Student: The target is a nucleotidyltransferase-like protein from Moraxellaceae, possibly one domain of it: MWNIQGVVPPVAVGEAGHSTNRSPYLVNIIQFVKDFALSAQRIDILIGFLEYRQALYSAGITTGFQWINGSFVENVEVLAGRAPNDIDVVTFSNLCNTVPNFEDWVSQNLPLFSAPQAKTQYRVDCYWVDMDAEFNADSIERCTYWYSMWSHQKETNLWKGFFQMTLSPEDDKRAAEYLTSLNTESNHA

The starting design is a 65-residue minibinder: RRERRSVRIYNYDDDDGNYLIFEIRVGDSTQYLIYDEDDDGDIYRTIIEYDADGNLLSETTERIR

Predicted structure:
Amino acid sequence: MWNIQGVVPPVAVGEAGHSTNRSPYLVNIIQFVKDFALSAQRIDILIGFLEYRQALYSAGITTGFQWINGSFVENVEVLAGRAPNDIDVVTFSNLCNTVPNFEDWVSQNLPLFSAPQAKTQYRVDCYWVDMDAEFNADSIERCTYWYSMWSHQKETNLWKGFFQMTLSPEDDKRAAEYLTSLNTESNHA
Amino acid sequence: RRERRSVRIYNYDDDDGNYLIFEIRVGDSTQYLIYDEDDDGDIYRTIIEYDADGNLLSETTERIR
């Protein structure tokens, strides 16, 4: 998971720098919660993240994928002596062409888009990339901006990896069951 | 249908609060949705529409929460 520098490796360990086996690493939500449910604080953030994804599904956004990053995917407890506060999420999906009355739909779903509301309600730093954008120089610059910025640790610019996962309502249910089982297991340990 | 809608989403923070902005494009026409939450938790939506030549067509603000 983490290398000696406390970050996800940007290229798979033991592979050449040109290897296609590199960040973002495709993971499912079940494996992601198993790998990162390492403290009560992290479990709280993971619960909020699952609630955010459930809110996406309830609002009709059931296809697409996300990039997952921030100090949450780093060993921040060791690196900085604190727990992570939130999880950074870029959602890639088709927005305007998925829902009728987009303007009203946005007004009814502001916590999915508003940075302060998403952070308060879900512990998510939310960002969005619309997959209906035309394939041109502008859209390429936007995608490569996110990849480039998210491939480096905040403040140090240490080259690091991050994760990608598909929106999957069925897998999310299993991930939520796993988090619940941790509380039950802890009570019987 | 040939000119699908697309959107860019920004969160803009200044001294007076946080703005959530949707820039919506259909071909050369542009619509903005701007959400402004004040200190009391009231949320105002401004809708601004421009035609393909960049002329302002309308600007309307209403409280939504």
């Amino acid at each position: 998971m983490w290398n000696i520098q406390g970050v996800v490796p940007p290229v798979a360990v033991g592979e050449a720098g040109h290897s296609t086996n590199r960040s973002p690493y495709l993971v499912n939500i079940i494996q992601f919660v198993k790998d990162f449910a390492l403290s009560a604080q992290r479990i709280d953030i993971l619960i909020g993240f699952l609630e955010y994804r459930q809110a996406l599904y309830s609002a009709g956004i059931t296809t697409g994928f996300q990039w997952i990053n921030g100090s949450f995917v780093e060993n921040v407890e060791v690196l900085a002596g604190r727990a992570p506060n939130d999880i950074d999420v870029v959602t890639f999906s088709n927005l305007c062409n998925t829902v009728p009355n987009f303007e009203d739909w946005v007004s009814q779903n502001l916590p999915l888009f508003s940075a302060p509301q998403a952070k308060t309600q879900y512990r998510v730093d939310c960002y969005w990339v619309d997959m209906d954008a035309e394939f041109n120089a502008d859209s390429i610059e936007r995608c490569t901006y996110w990849y480039s910025m998210w491939s480096h640790q905040k403040e140090t610019n240490l080259w690091k990896g991050f994760f990608q996962m598909t929106l999957s309502p069925e897998d999310d249910k299993r991930a939520a069951e796993y988090l619940t089982s941790l509380n039950t297991e802890s009570n019987h340990a | 249908r040939r000119e699908r809608r697309s959107v860019r989403i920004y969160n803009y923070d200044d001294d007076d609060g946080n703005y959530l902005i949707f820039e919506i494009r259909v071909g050369d026409s542009t619509q903005y949705l701007i959400y402004d939450e004040d200190d009391d938790g009231d949320i105002y939506r401004t809708i601004i529409e421009y035609d393909a030549d960049g002329n302002l067509l309308s600007e309307t603000t209403e409280r939504i929460r």

Where do they meet?

Tutor: The binder's strands lie against a helical stretch of the target around Phe102 to Phe113, and its first strand runs alongside target Trp128 and Asp130. Every residue we discuss from 95 upward is the target's; lower numbers are the binder's. Structures and outcomes alike are computed, with no lab measurement.

Student: Does the binder attach better after I9W, in the first strand?

Tutor: No, it is predicted to attach about as before. Ile9 packs against target Phe113 and Trp128. Tryptophan reaches Cys126, Tyr127 and Trp128 and hydrogen-bonds to the Phe113 backbone, but binder Asn11 loses its own bond there, perhaps an even trade. We keep the starting design.

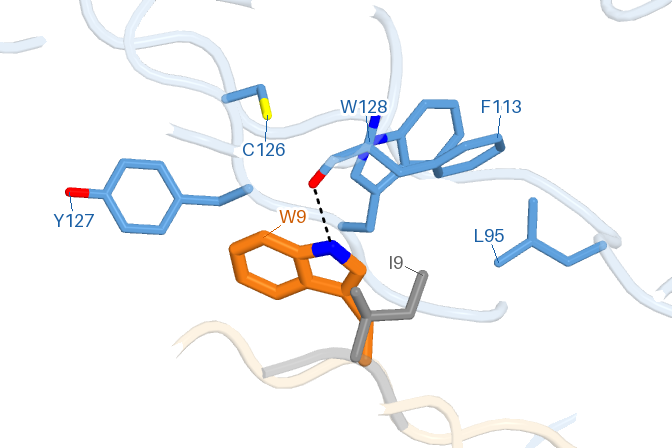
I9W near target Phe113 and Trp128, with the old side chain gray, the new one orange and target residues blue. Each close-up shows one of several predicted models, with close polar atoms joined by dashes; a bond that most other predictions lack is treated as absent in the text.

Student: Does Q31E, in the third strand, make the association less stable?

Tutor: No, it is predicted to become more stable. Gln31 hydrogen-bonds to target Glu103, whereas glutamate rests against it with a like charge, which hardly explains a gain. Binder Leu33 picks up Val106 and Ile47 picks up Glu103, although Ile64 eases off Ser107, so the packing may settle more favorably. This becomes the best design so far, and we build on it.

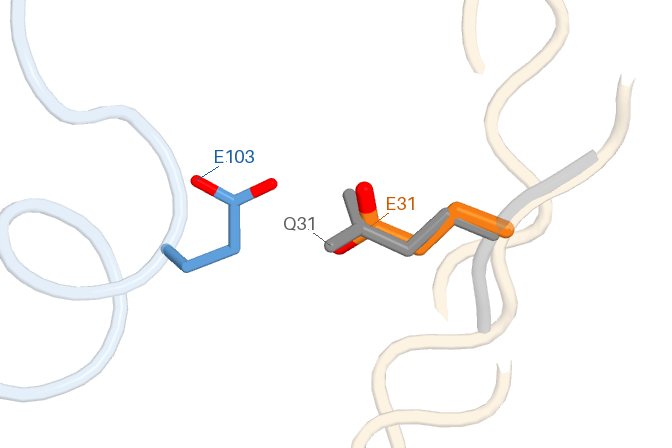
Q31E beside target Glu103.

Student: Is E49R, in the fourth strand, expected to enhance or reduce affinity?

Tutor: Neither is expected. Glu49 has no lasting contact with the target, and arginine only grazes Glu103, probably too remote for the charge reversal to matter. Glu49 stays.

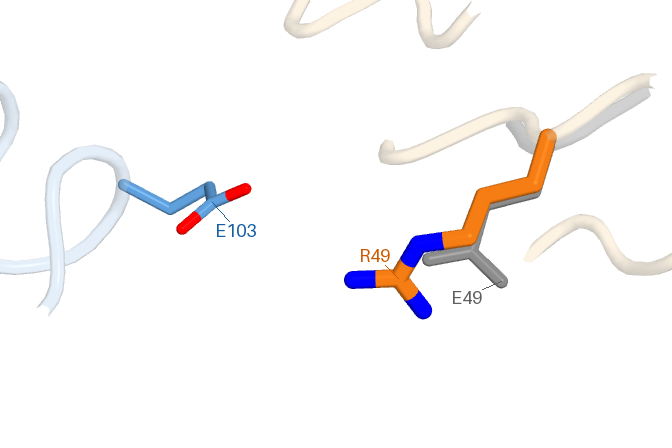
E49R with target Glu103.

Student: True or false: E37D, in the third strand, would outperform the best design so far.

Tutor: False, the two are predicted to tie. Glu37 brushes target Ser114, Pro116 and Gln117; the shorter aspartate keeps the charge and brushes only Gln117. Such faint contacts apparently cost little to lose. We retain Glu37.

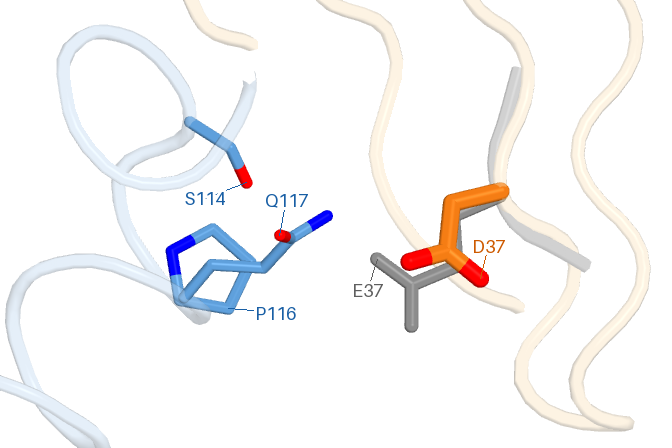
E37D near target Ser114, Pro116 and Gln117.

Student: What happens to binding with I43Y, in the fourth strand?

Tutor: Predicted binding gets weaker, so Ile43 stays. Both side chains lie against target Leu110, leaving the contacts uninformative. A compact aliphatic group may fit that leucine better than a large ring.

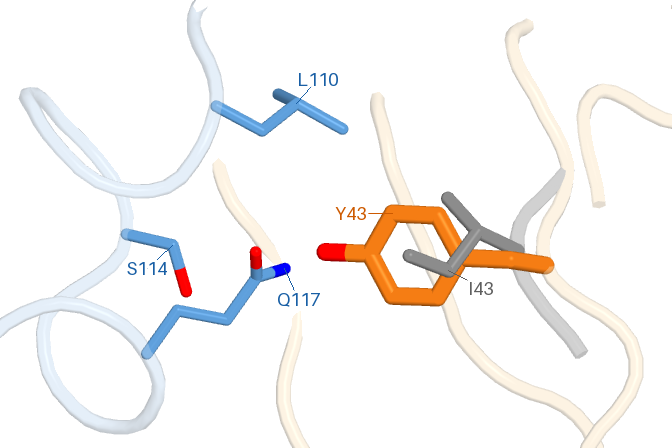
I43Y with target Leu110, Ser114 and Gln117.

Student: Does the binder attach better with F22H, in the second strand?

Tutor: No, it is predicted to attach less well. Phe22 sits against target Phe102, Val106 and Phe113. Histidine reaches all three, but its smaller, polar ring probably suits this greasy patch poorly. We keep phenylalanine.

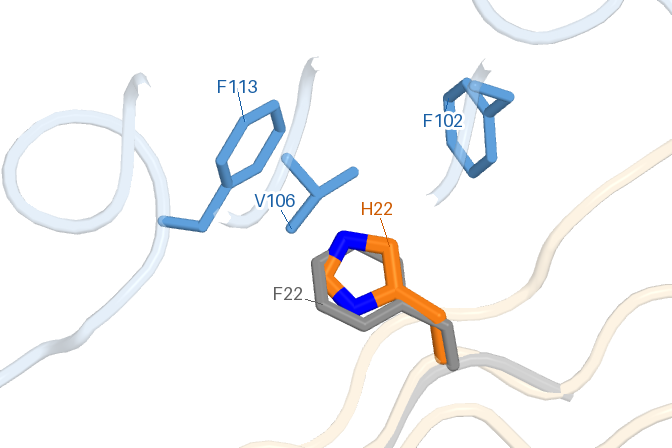
F22H against target Phe102, Val106 and Phe113.

Student: Does E31R destabilize the association?

Tutor: Yes, the modelled association is less stable, even though arginine replaces the like-charge contact with a salt bridge to target Glu103. The Leu33–Val106 and Ile47–Glu103 contacts that arrived with Glu31 disappear, suggesting that the surrounding packing matters more than this charge pair. Glu31 stays.

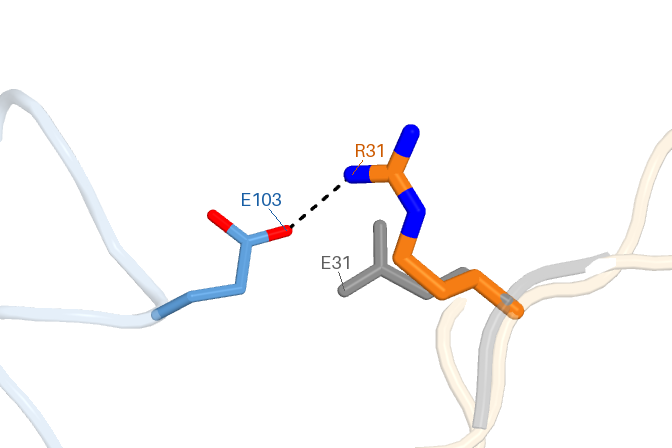
E31R beside target Glu103.

Student: And is E31P expected to enhance or reduce affinity?

Tutor: It is expected to reduce it greatly, and we discard it. Where glutamate leans on target Glu103, the proline design has no reliable placement, so its contacts cannot be read. Proline lacks a backbone amide hydrogen and may disrupt the binder's sheet.

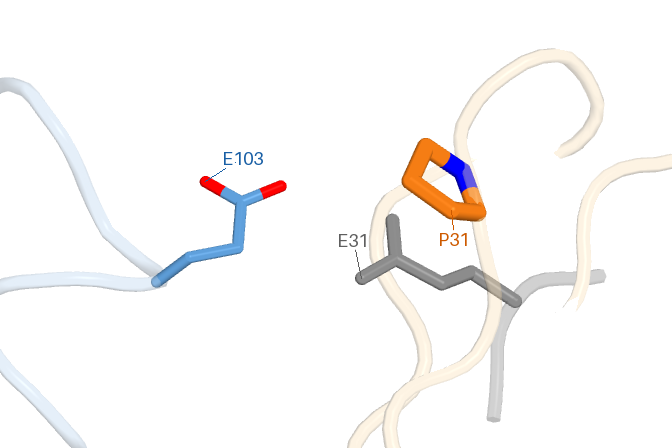
E31P with target Glu103.

Student: True or false: L20D, in the second strand, would beat the best design so far.

Tutor: False, it is predicted to fall far short. Leu20 covers target Phe113 and Ser114. Aspartate hydrogen-bonds to Ser114 but abandons Phe113, while binder Asn11 loses Ala115 and Phe22 loses Phe102. A charge beside the hydrophobic patch seems to unsettle its neighbors too. Leucine stays.

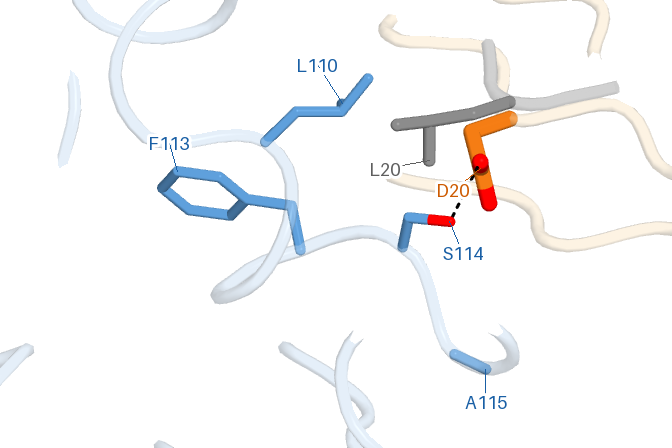
L20D near target Leu110, Phe113, Ser114 and Ala115.

Student: What happens if we go with I64V, in the fifth strand?

Tutor: Binding weakens in the prediction, so we keep Ile64. It lightly touches target Ser107 and Leu110, and the shorter valine reaches only Ser107. Losing coverage of Leu110 could contribute, though such marginal contacts are a thin explanation.

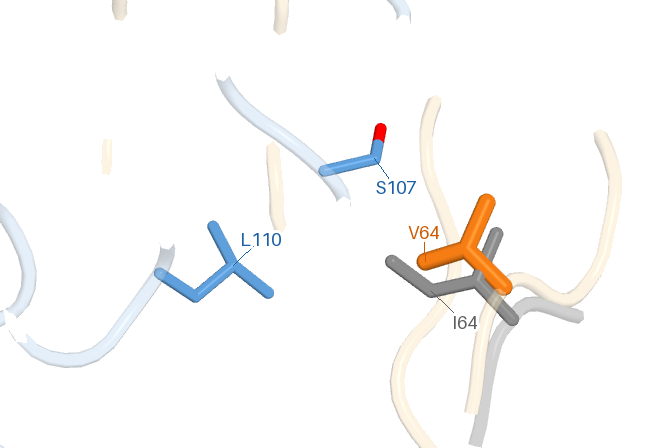
I64V near target Ser107 and Leu110.

Student: Does E37R help the binder attach?

Tutor: No, predicted attachment is poorer, and Glu37 stays. Arginine skims only target Gln117, giving up Ser114 and Pro116. Aspartate does the same without penalty, so the positive charge or extra length is the likelier cause.

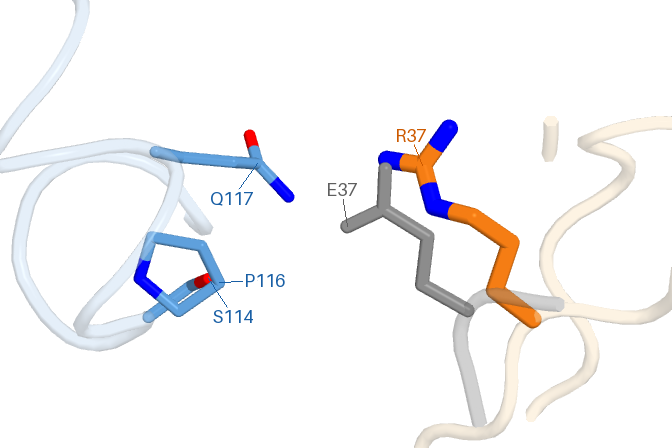
E37R near target Ser114, Pro116 and Gln117.

Student: Does L33I, in the third strand, make the association less stable?

Tutor: Yes, according to the prediction. Leu33 meets target Glu103 and Val106, but isoleucine meets only Glu103. Branching closer to the backbone probably leaves it unable to reach the valine. We keep leucine.

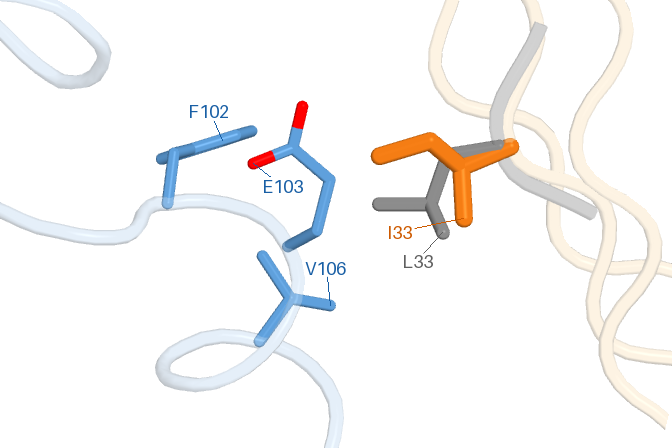
L33I with target Phe102, Glu103 and Val106.

Student: Is R45N, in the fourth strand, expected to raise or lower affinity?

Tutor: It is expected to lower it. Arg45 forms a salt bridge with target Asp104 and a hydrogen bond with Ser107. Short, neutral asparagine merely grazes Ser107, and binder Ile47 loses Glu103. Reach and charge both plausibly matter, and arginine stays.

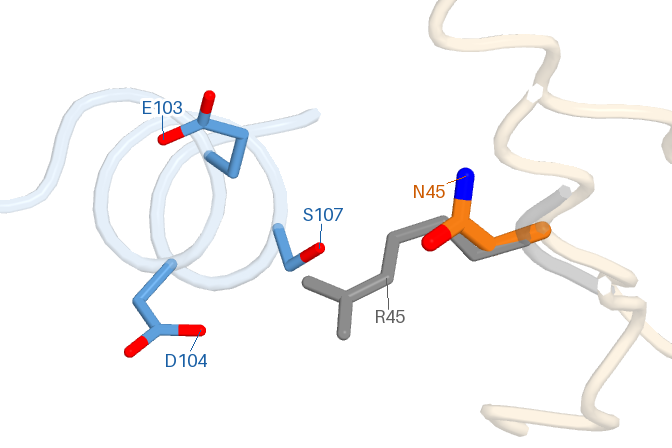
R45N near target Glu103, Asp104 and Ser107.

Student: True or false: I9F would outperform the best design so far.

Tutor: False, it is predicted to underperform, so Ile9 remains. Phenylalanine contacts target Phe113 and Trp128 just as isoleucine does, while binder Leu20 loses Ser114. Size alone cannot explain this, since tryptophan is tolerated in the starting design. Perhaps phenylalanine brings bulk without tryptophan's compensating hydrogen bond.

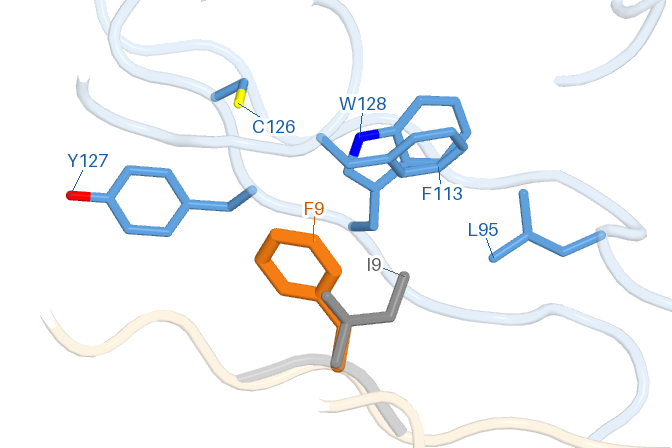
I9F near target Phe113 and Trp128.

Student: What does R4N, in the loop before the first strand, do to binding?

Tutor: Predicted binding is roughly unchanged. Arg4 lies against target Asn97 and forms a salt bridge with Asp132, while asparagine only brushes Asn97. Binder Ser6 gains Ala133, which may compensate, or the loop's salt bridge may be worth little. We keep Arg4.

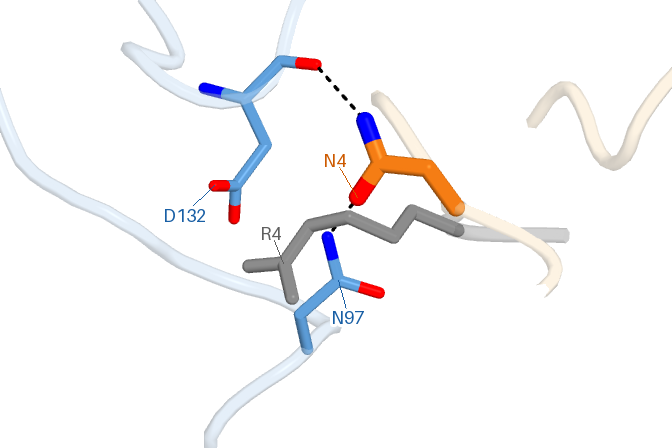
R4N near target Asn97 and Asp132.

Student: Does the binder attach better after Y35D, in the third strand?

Tutor: No, it is predicted to attach less well. Tyr35 lies across target Val106, Ser107 and Leu110, hydrogen-bonding to Ser107 and the backbones of Glu103 and Ser107. Aspartate keeps just a faint touch on Leu110, and binder Arg5 loses its salt bridge to Glu103. Tyrosine's ring and hydroxyl seem well matched to this helix, and it stays.

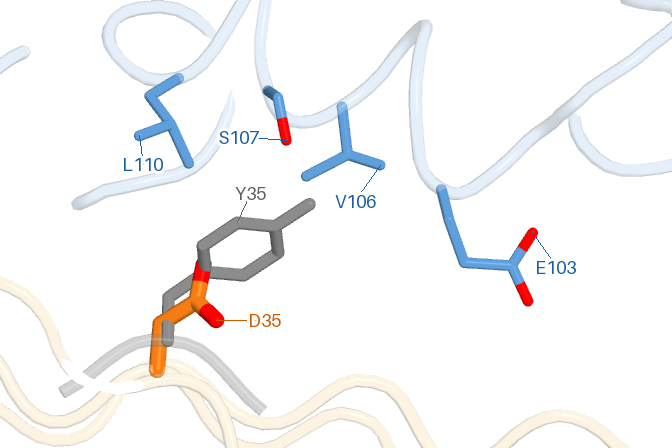
Y35D with target Glu103, Val106, Ser107 and Leu110.

Student: Does V7A, in the first strand, destabilize the association?

Tutor: No, the predicted association becomes more stable, and we adopt it. Val7 packs against target Leu95, Cys96 and Asp130. Alanine gives up that packing but keeps the backbone hydrogen bond to Asp130, and binder Ile9 loses Phe113. These losses do not explain the gain; possibly a smaller side chain lets the strand sit more comfortably.

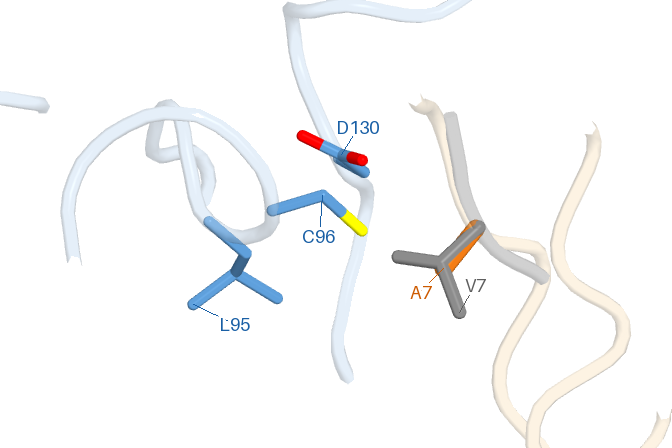
V7A near target Leu95, Cys96 and Asp130.

Student: Which design is best overall?

Tutor: The one with Q31E/V7A, predicted to bind far better than the start: RRERRSARIYNYDDDDGNYLIFEIRVGDSTEYLIYDEDDDGDIYRTIIEYDADGNLLSETTERIR

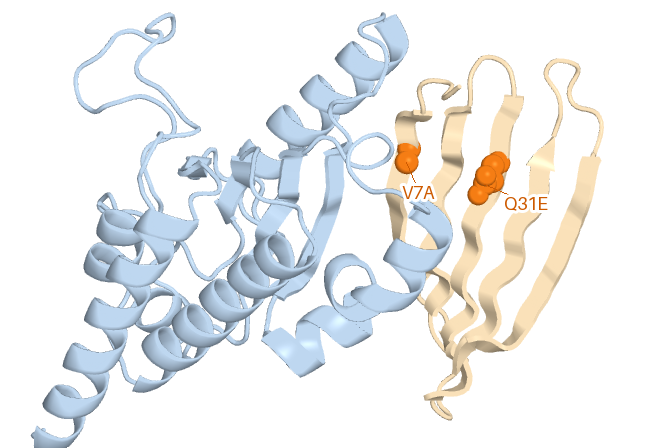
The final complex, with the target pale blue, the binder pale orange and side chains that differ from the start as orange spheres.

Student: So what does this target want from a binder?

Tutor: The predictions favor hydrophobic cover for target Phe102, Val106, Leu110 and Phe113, supplied by binder Leu20, Phe22, Leu33 and Ile43. Shape matters too: isoleucine fares better than phenylalanine at 9, beside target Trp128, and better than valine at 64. Along the helix, they favor Tyr35 for packing and hydrogen bonding, and the long, positive Arg45 for Asp104 and Ser107.

They also prefer a small residue at 7, with its backbone bonded to Asp130, and glutamate at 31 despite the neighboring Glu103. Position 37 accepts either acid, while 4 and 49 tolerate the substitutions tried. They disfavor polar or charged groups on the hydrophobic patch, tyrosine at 43, proline at 31, and arginine at 31 or 37, even where it makes a salt bridge with Glu103.